The target was a DNA-binding protein with this sequence: MRPKITISIPEPYLPLDEYCRRTGTKMGTARRLIEYGKLPIKPKGDQKKGLVEVNMVALTIRALSGYEVSLEA

The starting binder was a nanobody, numbered sequentially along its chain: QLQLVESGGGLVQPGGSLRLSCEASGFTFLPLFMGWYRQAPGKQRELVAFILFFGFTGYADSVKGRFTISRDNAKNTVYLQMNSLRPEDTAIYYCAARSLSGSGGDLYWGKGTPVTVSS

The predicted pose of the binder on its target:
């Protein structure tokens, strides 16, 4: 059964340094997680901008695996 | 290995308060998801509150406004402050966690801490 959870994500993308600060993850560790595909970053349809941003929406969906997730405006 | 240890449960009168704690150990990174579930006799285990590693929280409608989940990253501990307790909050409260390690992020469970709210 998939319970439904409605959430609000005020920061859909979070700069990598801020992600590290909030989670206690060392920058080097976060970069390795990105390299191995374990930490999702902003999807690329554009050129790289030099700033790495963590995809907080993807992490939230992964974190709530087994629940139907809706975004609230 | 990965362990979740709950504490803080007990017997309390309606309108009272309790603070549950869940200490996580064996995780290399902060858990992606930490949450509190509860199971009353004869009922299915239900999600009560959760907190994601970046601080976002969510609550079941039945506890919104009365319960507050928080975390202390230095102690690798998550708390559930339960105020204005009601008899229907009586249950065994379980801590659960999901990590970034591995490809699937399995959900790990604590052993539970009983909470009884009765007049």
């Amino acid at each position: 059964m998939r319970p439904k959870i409605t959430i609000s994500i005020p920061e859909p993308y979070l700069p990598l340094d801020e992600y590290c600060r909030r989670t206690g993850t060392k920058m080097g560790t976060a970069r390795r997680l990105i390299e191995y595909g374990k930490l999702p970053i902003k999807p690329k349809g554009d050129q790289k901008k030099g700033l790495v941003e963590v995809n907080m929406v993807a992490l939230t969906i992964r974190a709530l695996s087994g629940y139907e997730v809706s975004l609230e405006a | 290995q990965l362990q979740l240890v709950e504490s803080g449960g007990g017997l309390v009168q309606p309108g009272g308060s309790l603070r549950l704690s869940c200490e996580a150990s064996g995780f290399t990174f902060l858990p992606l998801f930490m949450g509190w579930y509860r199971q009353a006799p004869g009922k299915q285990r239900e999600l009560v509150a959760f907190i994601l590693f970046f601080g976002f929280t969510g609550y079941a409608d039945s506890v919104k406004g009365r319960f507050t989940i928080s975390r202390d990253n230095a102690k690798n501990t998550v708390y559930l402050q339960m105020n204005s307790l009601r008899p229907e909050d009586t249950a065994i409260y379980y801590c659960a966690a999901r990590s970034l390690s591995g490809s699937g992020g399995d959900l790990y469970w604590g052993k539970g801490t009983p909470v009884t709210v009765s007049s």

All structures and mutation effects described here were predicted by computer, and none was measured.

The first step made F56L in the binder's CDR2. The starting design could not be placed reliably on the target, so the contacts of F56 were unknown. The variant was predicted to bind about as tightly as the parent sequence, the best design so far, and was not kept. Its leucine rested against target I7.

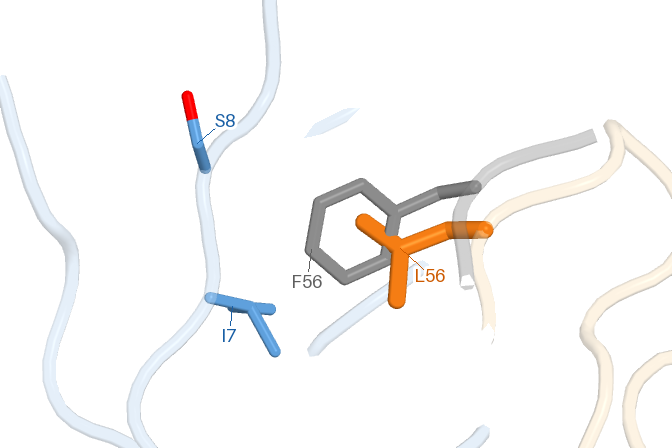
F56L near target I7 and S8, with the old side chain in gray, the new one in orange and target residues in blue. These views use one predicted model apiece and draw its polar contacts as dashes; only those that persist from model to model count as bonds in the text.

Step 2 replaced the same phenylalanine through F56I. In the model, this variant looked neither better nor worse than the parent sequence, which was retained. Its placement was also uncertain, leaving no contacts to interpret.

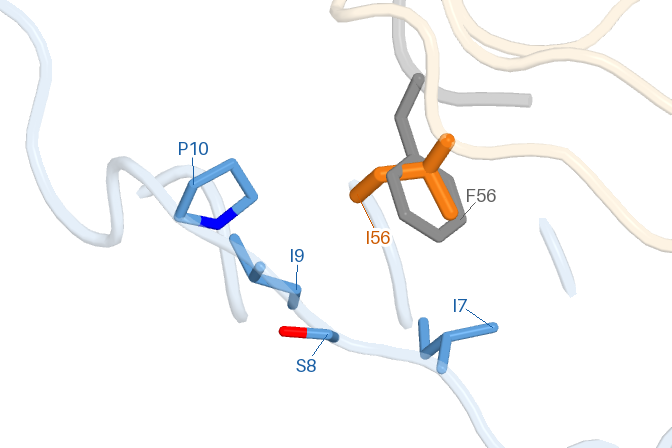
F56I with target I7, S8, I9 and P10.

Step 3 made F53D, at another CDR2 phenylalanine whose contacts were unknown. By the model's reckoning, the variant was a stronger binder, and it became the parent sequence. D53 lay against target Y19 and T23 and formed a hydrogen bond with Y19. A carboxylate can accept a hydrogen bond from a tyrosine hydroxyl, which may have helped fix the loop's position.

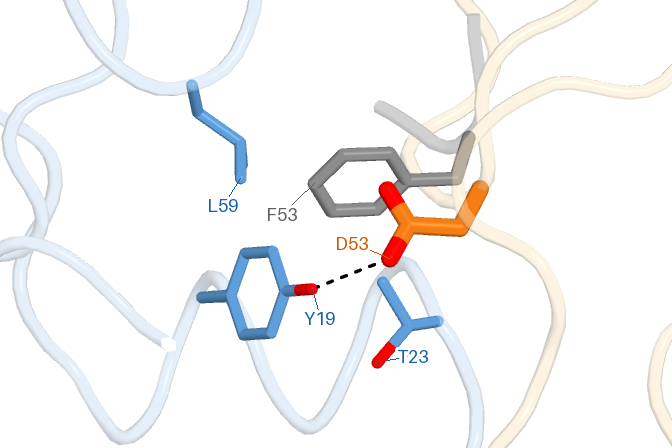
F53D with target Y19, T23 and L59.

Step 4 made F29M in CDR1, where the ring had touched target T29, L33, Y36 and K38. Predicted affinity sank below that of the parent sequence, and F29 stayed. Methionine kept only the L33 contact. Binder N73 also lost its hydrogen bond to the target T23 backbone, although binder R98 gained contact with target A63. A flexible chain probably covered this surface less well than a broad ring.

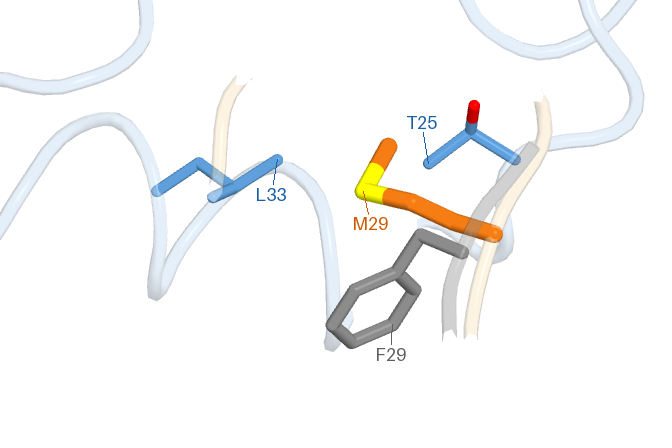
F29M near target T25 and L33, with the old binder superimposed on the new pose.

Step 5 returned to F56L, now alongside binder D53 and with F56 resting on target I7. The mutation brought a large improvement in predicted binding and was carried forward. L56 only grazed target I7, S8 and T60, while binder R98 gained contact with target A63. The smaller side chain may have let the rest of the binder settle. Since the same mutation had been neutral in step 1, its benefit apparently depended on D53.

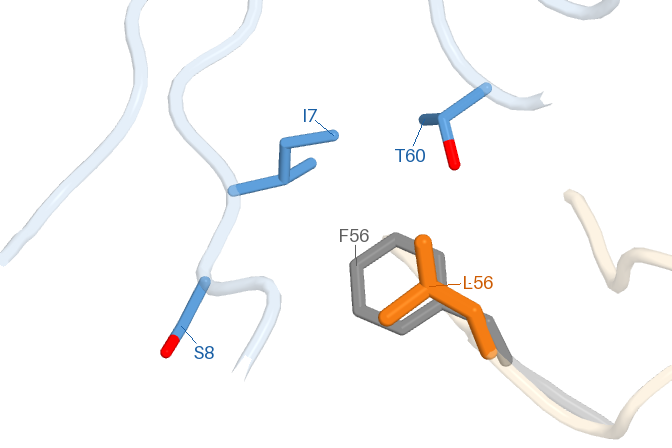
F56L with target I7, S8 and T60.

Step 6 tested D53S, removing the binder aspartate that bonded to target Y19 and touched T23. The result was a looser predicted binder than the parent sequence and was dropped. Serine merely brushed target Y19, R22 and T23, and binder F33 and R98 lost contact with target A63. Although polar, serine was probably too short to maintain the hydrogen bond.

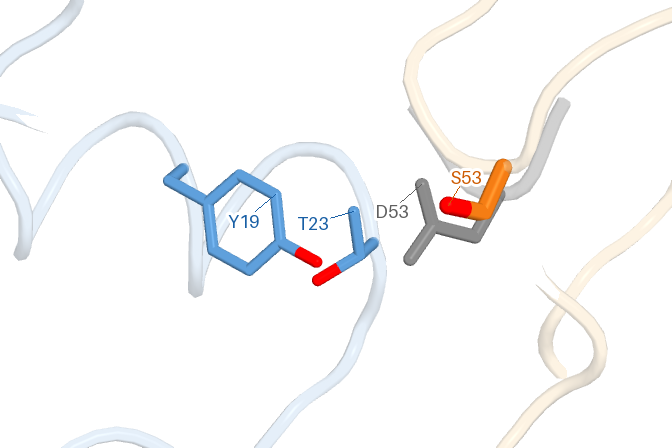
D53S beside target Y19 and T23.

Step 7 made F50V in CDR2, where phenylalanine had spanned target I5 and L64. The modelled variant looked like a much worse binder than the parent sequence and was set aside. Valine reached only I5. Binder L47 shifted from target Y67 to I5, and binder F33 lost target A63. New contacts elsewhere did not compensate, suggesting that this hydrophobic patch needed the ring's reach.

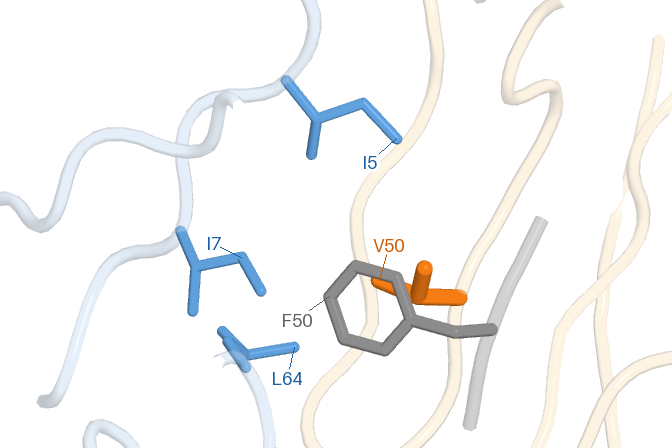
F50V with target I5, I7 and L64.

Step 8 made R98G in CDR3. The arginine had lain against target A63 and hydrogen-bonded to its backbone. The model rated the variant far weaker than the parent sequence, so R98 remained. Glycine made only a glancing contact with target Y67, and packing was lost between binder F33 and target A63 and between binder D53 and target Y19. Removing the side chain probably cost an anchor and loosened the loop.

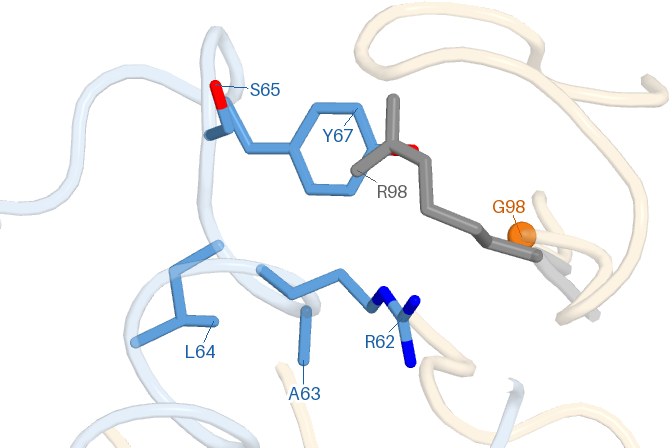
R98G with target R62, A63, L64, S65 and Y67.

Step 9 combined L100M and G102T in CDR3. L100 had touched target L33, and the G102 backbone had bonded to target R62. Predicted affinity rose above that of the parent sequence, and both mutations were kept. M100 retained target L33 and added K38, L39 and L59, while T102 preserved the backbone bond and met target G37. Binder R98 also gained a hydrogen bond to the target S65 backbone. Broader packing was a plausible cause, but neither mutation was tested alone.

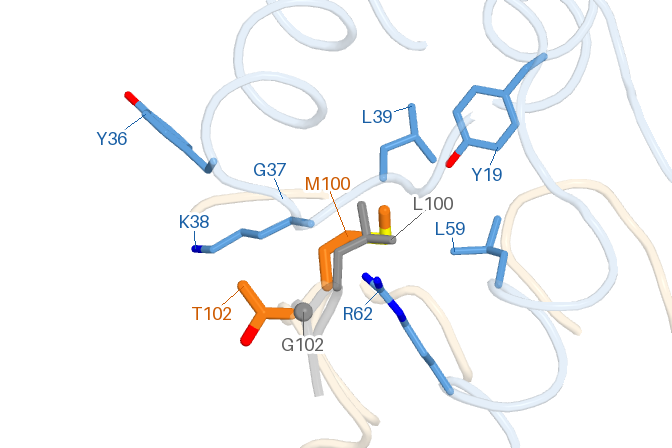
L100M and G102T with target residues including G37, K38, L39, L59 and R62.

Step 10 paired L52I with D53L in CDR2. L52 had contacted target T60 and A63, while D53 had held target Y19 and T23. Together the mutations produced a steep decline in predicted binding from the parent sequence, and neither was kept. I52 added target L64, but L53 lost Y19 and touched only T23. The missing hydrogen bond was the likelier cause, though the effect of L52I could not be separated.

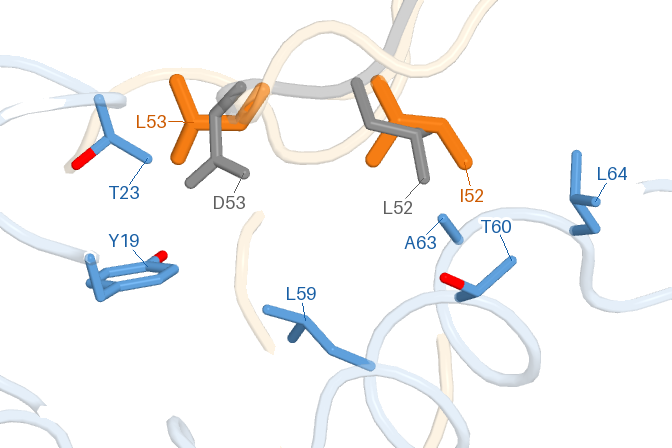
L52I and D53L with target Y19, T23, L59, T60, A63 and L64.

Step 11 evaluated D53W, again replacing the binder's hydrogen-bond partner for target Y19. The variant was predicted to bind far more loosely than the parent sequence and was discarded. It had no reliable placement on the target. With phenylalanine, serine and leucine also present in poorer variants, the site appeared to favor a compact carboxylate.

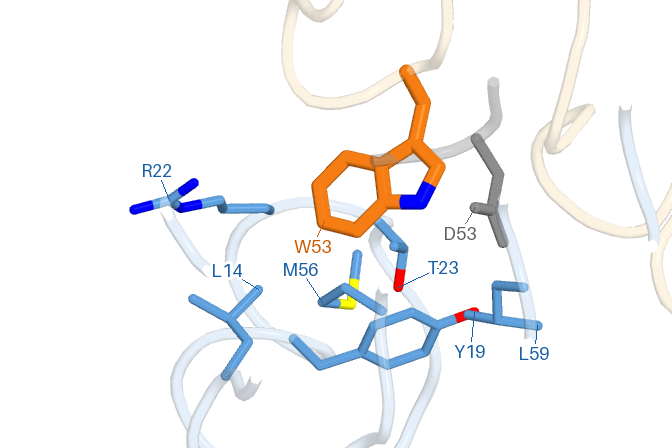
D53W with target L14, Y19, R22, T23, M56 and L59.

Step 12 made G58N at a CDR2 glycine that had no consistent contact with the target. In the prediction, this looked like a better binder, and it became the parent sequence. Asparagine only skimmed the target strand at I5, T6 and I7, and such light contacts did not clearly explain the gain.

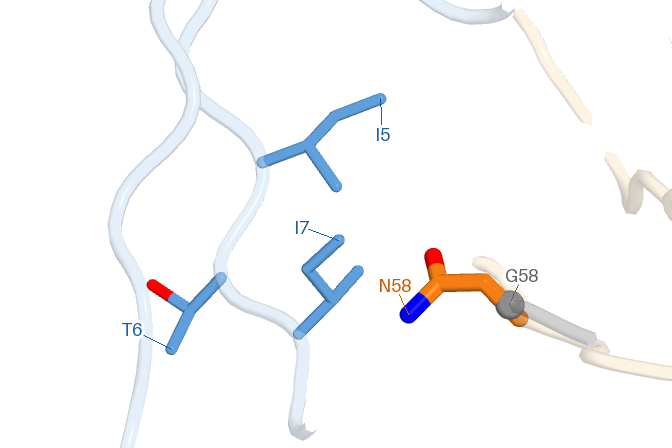
G58N beside target I5, T6 and I7.

Step 13 made S103N in CDR3, where serine had lightly touched target R62. By the model's estimate, the variant was about as good a binder as the parent sequence, and it was not adopted. Asparagine brushed target R62 and S65, consistent with a position at the edge of the interface.

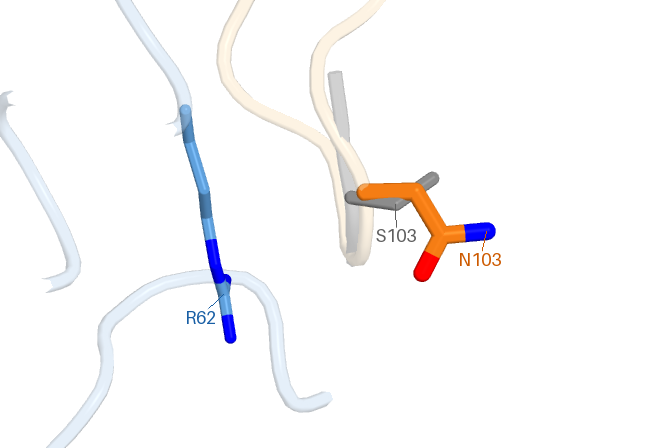
S103N beside target R62.

Step 14 combined F29V and R98I. Binder F29 had covered target T29, L33 and Y36, while binder R98 had contacted target A63 and S65 and bonded to their backbones. Computed affinity fell far below that of the parent sequence, and the pair was rejected. V29 kept only L33, I98 touched A63 without hydrogen bonding, and binder M100 lost target K38 and L39. Either mutation could have contributed, since both positions had already proved sensitive.

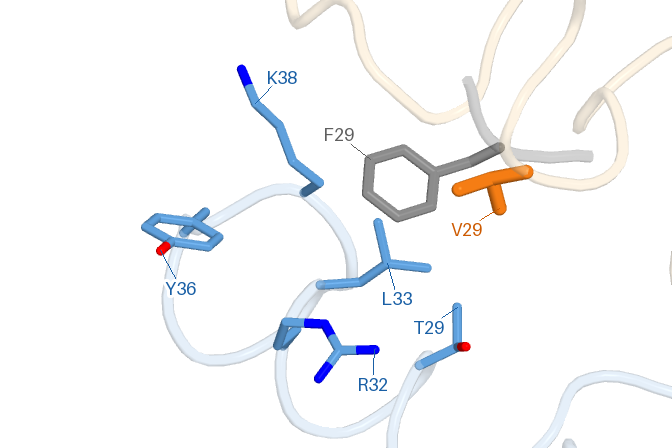
F29V with target T29, R32, L33, Y36 and K38.

Step 15 made R98Y alone, replacing the binder arginine bonded to target A63 and S65. Introducing tyrosine gave a large decline in predicted binding, so the parent sequence stood. The ring scarcely reached A63, and binder L32, L52 and M100 lost target R62, A63 and L59, respectively. A rigid ring probably could not reproduce arginine's flexible reach toward the backbone carbonyls.

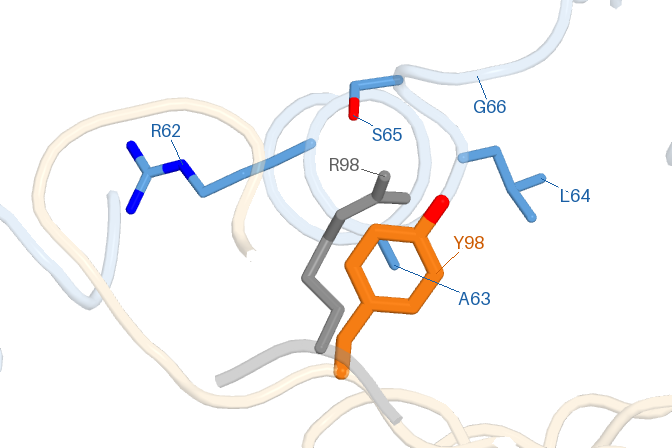
R98Y with target residues R62 through G66.

Step 16 tried R98H at the same link to target A63 and S65. The resulting binder was predicted to be looser than the parent sequence and was not retained. Histidine kept the contact and hydrogen bond with A63 but lost S65, and binder S101 lost its backbone bond to target R62. Preserving part of arginine's bonding may explain why the penalty was milder than with glycine or tyrosine.

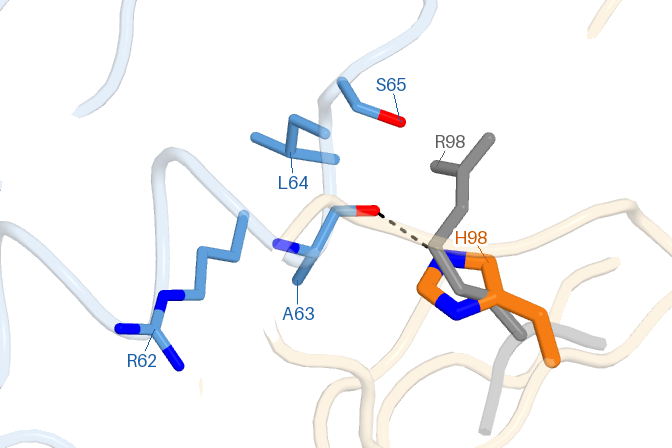
R98H with target R62, A63, L64 and S65.

Step 17 made F50H at the binder ring that bridged target I5 and L64. The modelled variant looked like a worse binder than the parent sequence, and F50 stayed. Histidine held L64 but lost I5, the reverse of valine. Its smaller, more polar ring seemed less suited to joining the two hydrophobic side chains.

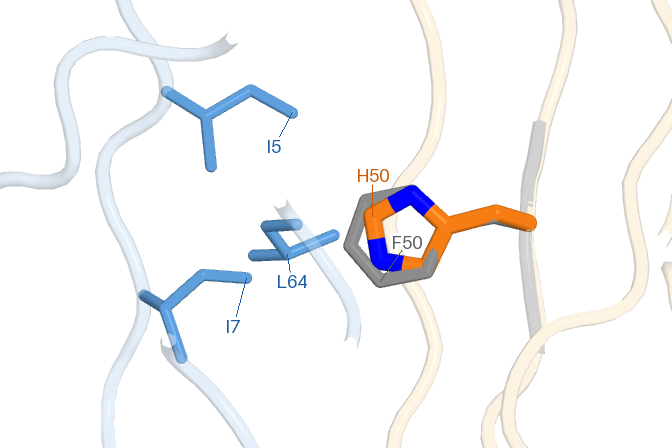
F50H with target I5, I7 and L64.

The best design came from step 12, carried F53D, F56L, G58N, L100M and G102T, and had a confidently modelled interface. It was predicted to bind far better than the start, and had this sequence: QLQLVESGGGLVQPGGSLRLSCEASGFTFLPLFMGWYRQAPGKQRELVAFILDFGLTNYADSVKGRFTISRDNAKNTVYLQMNSLRPEDTAIYYCAARSMSTSGGDLYWGKGTPVTVSS

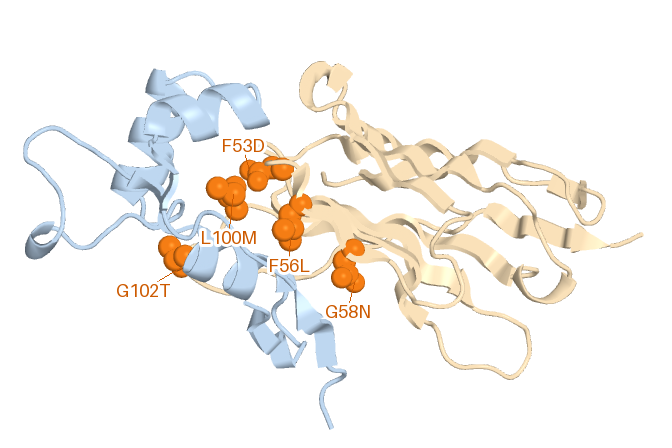
The whole final complex, with the target in pale blue, the binder in pale orange and side chains that differ from the start as orange spheres.

Overall, the predictions favored broad hydrophobic packing held in place by polar anchors. These were binder D53, a compact acceptor for target Y19, and binder R98, a long donor for the target backbone at A63 and S65. Phenylalanine was preferred at binder position 29, over target T29, L33 and Y36, and at binder position 50, between target I5 and L64. Binder L32, F33, L52 and F54 covered the target helix around L59 to L64, and framework residues Y37 and L47 met target Y67, though none was varied alone.

The predictions also favored binder L56 once D53 was present, N58 beside the target strand, and M100 with T102 as a pair, while binder position 103 accepted serine or asparagine. They disfavored smaller or more polar replacements for F29 and F50, serine or bulky hydrophobic residues at position 53, and every substitute tried for R98.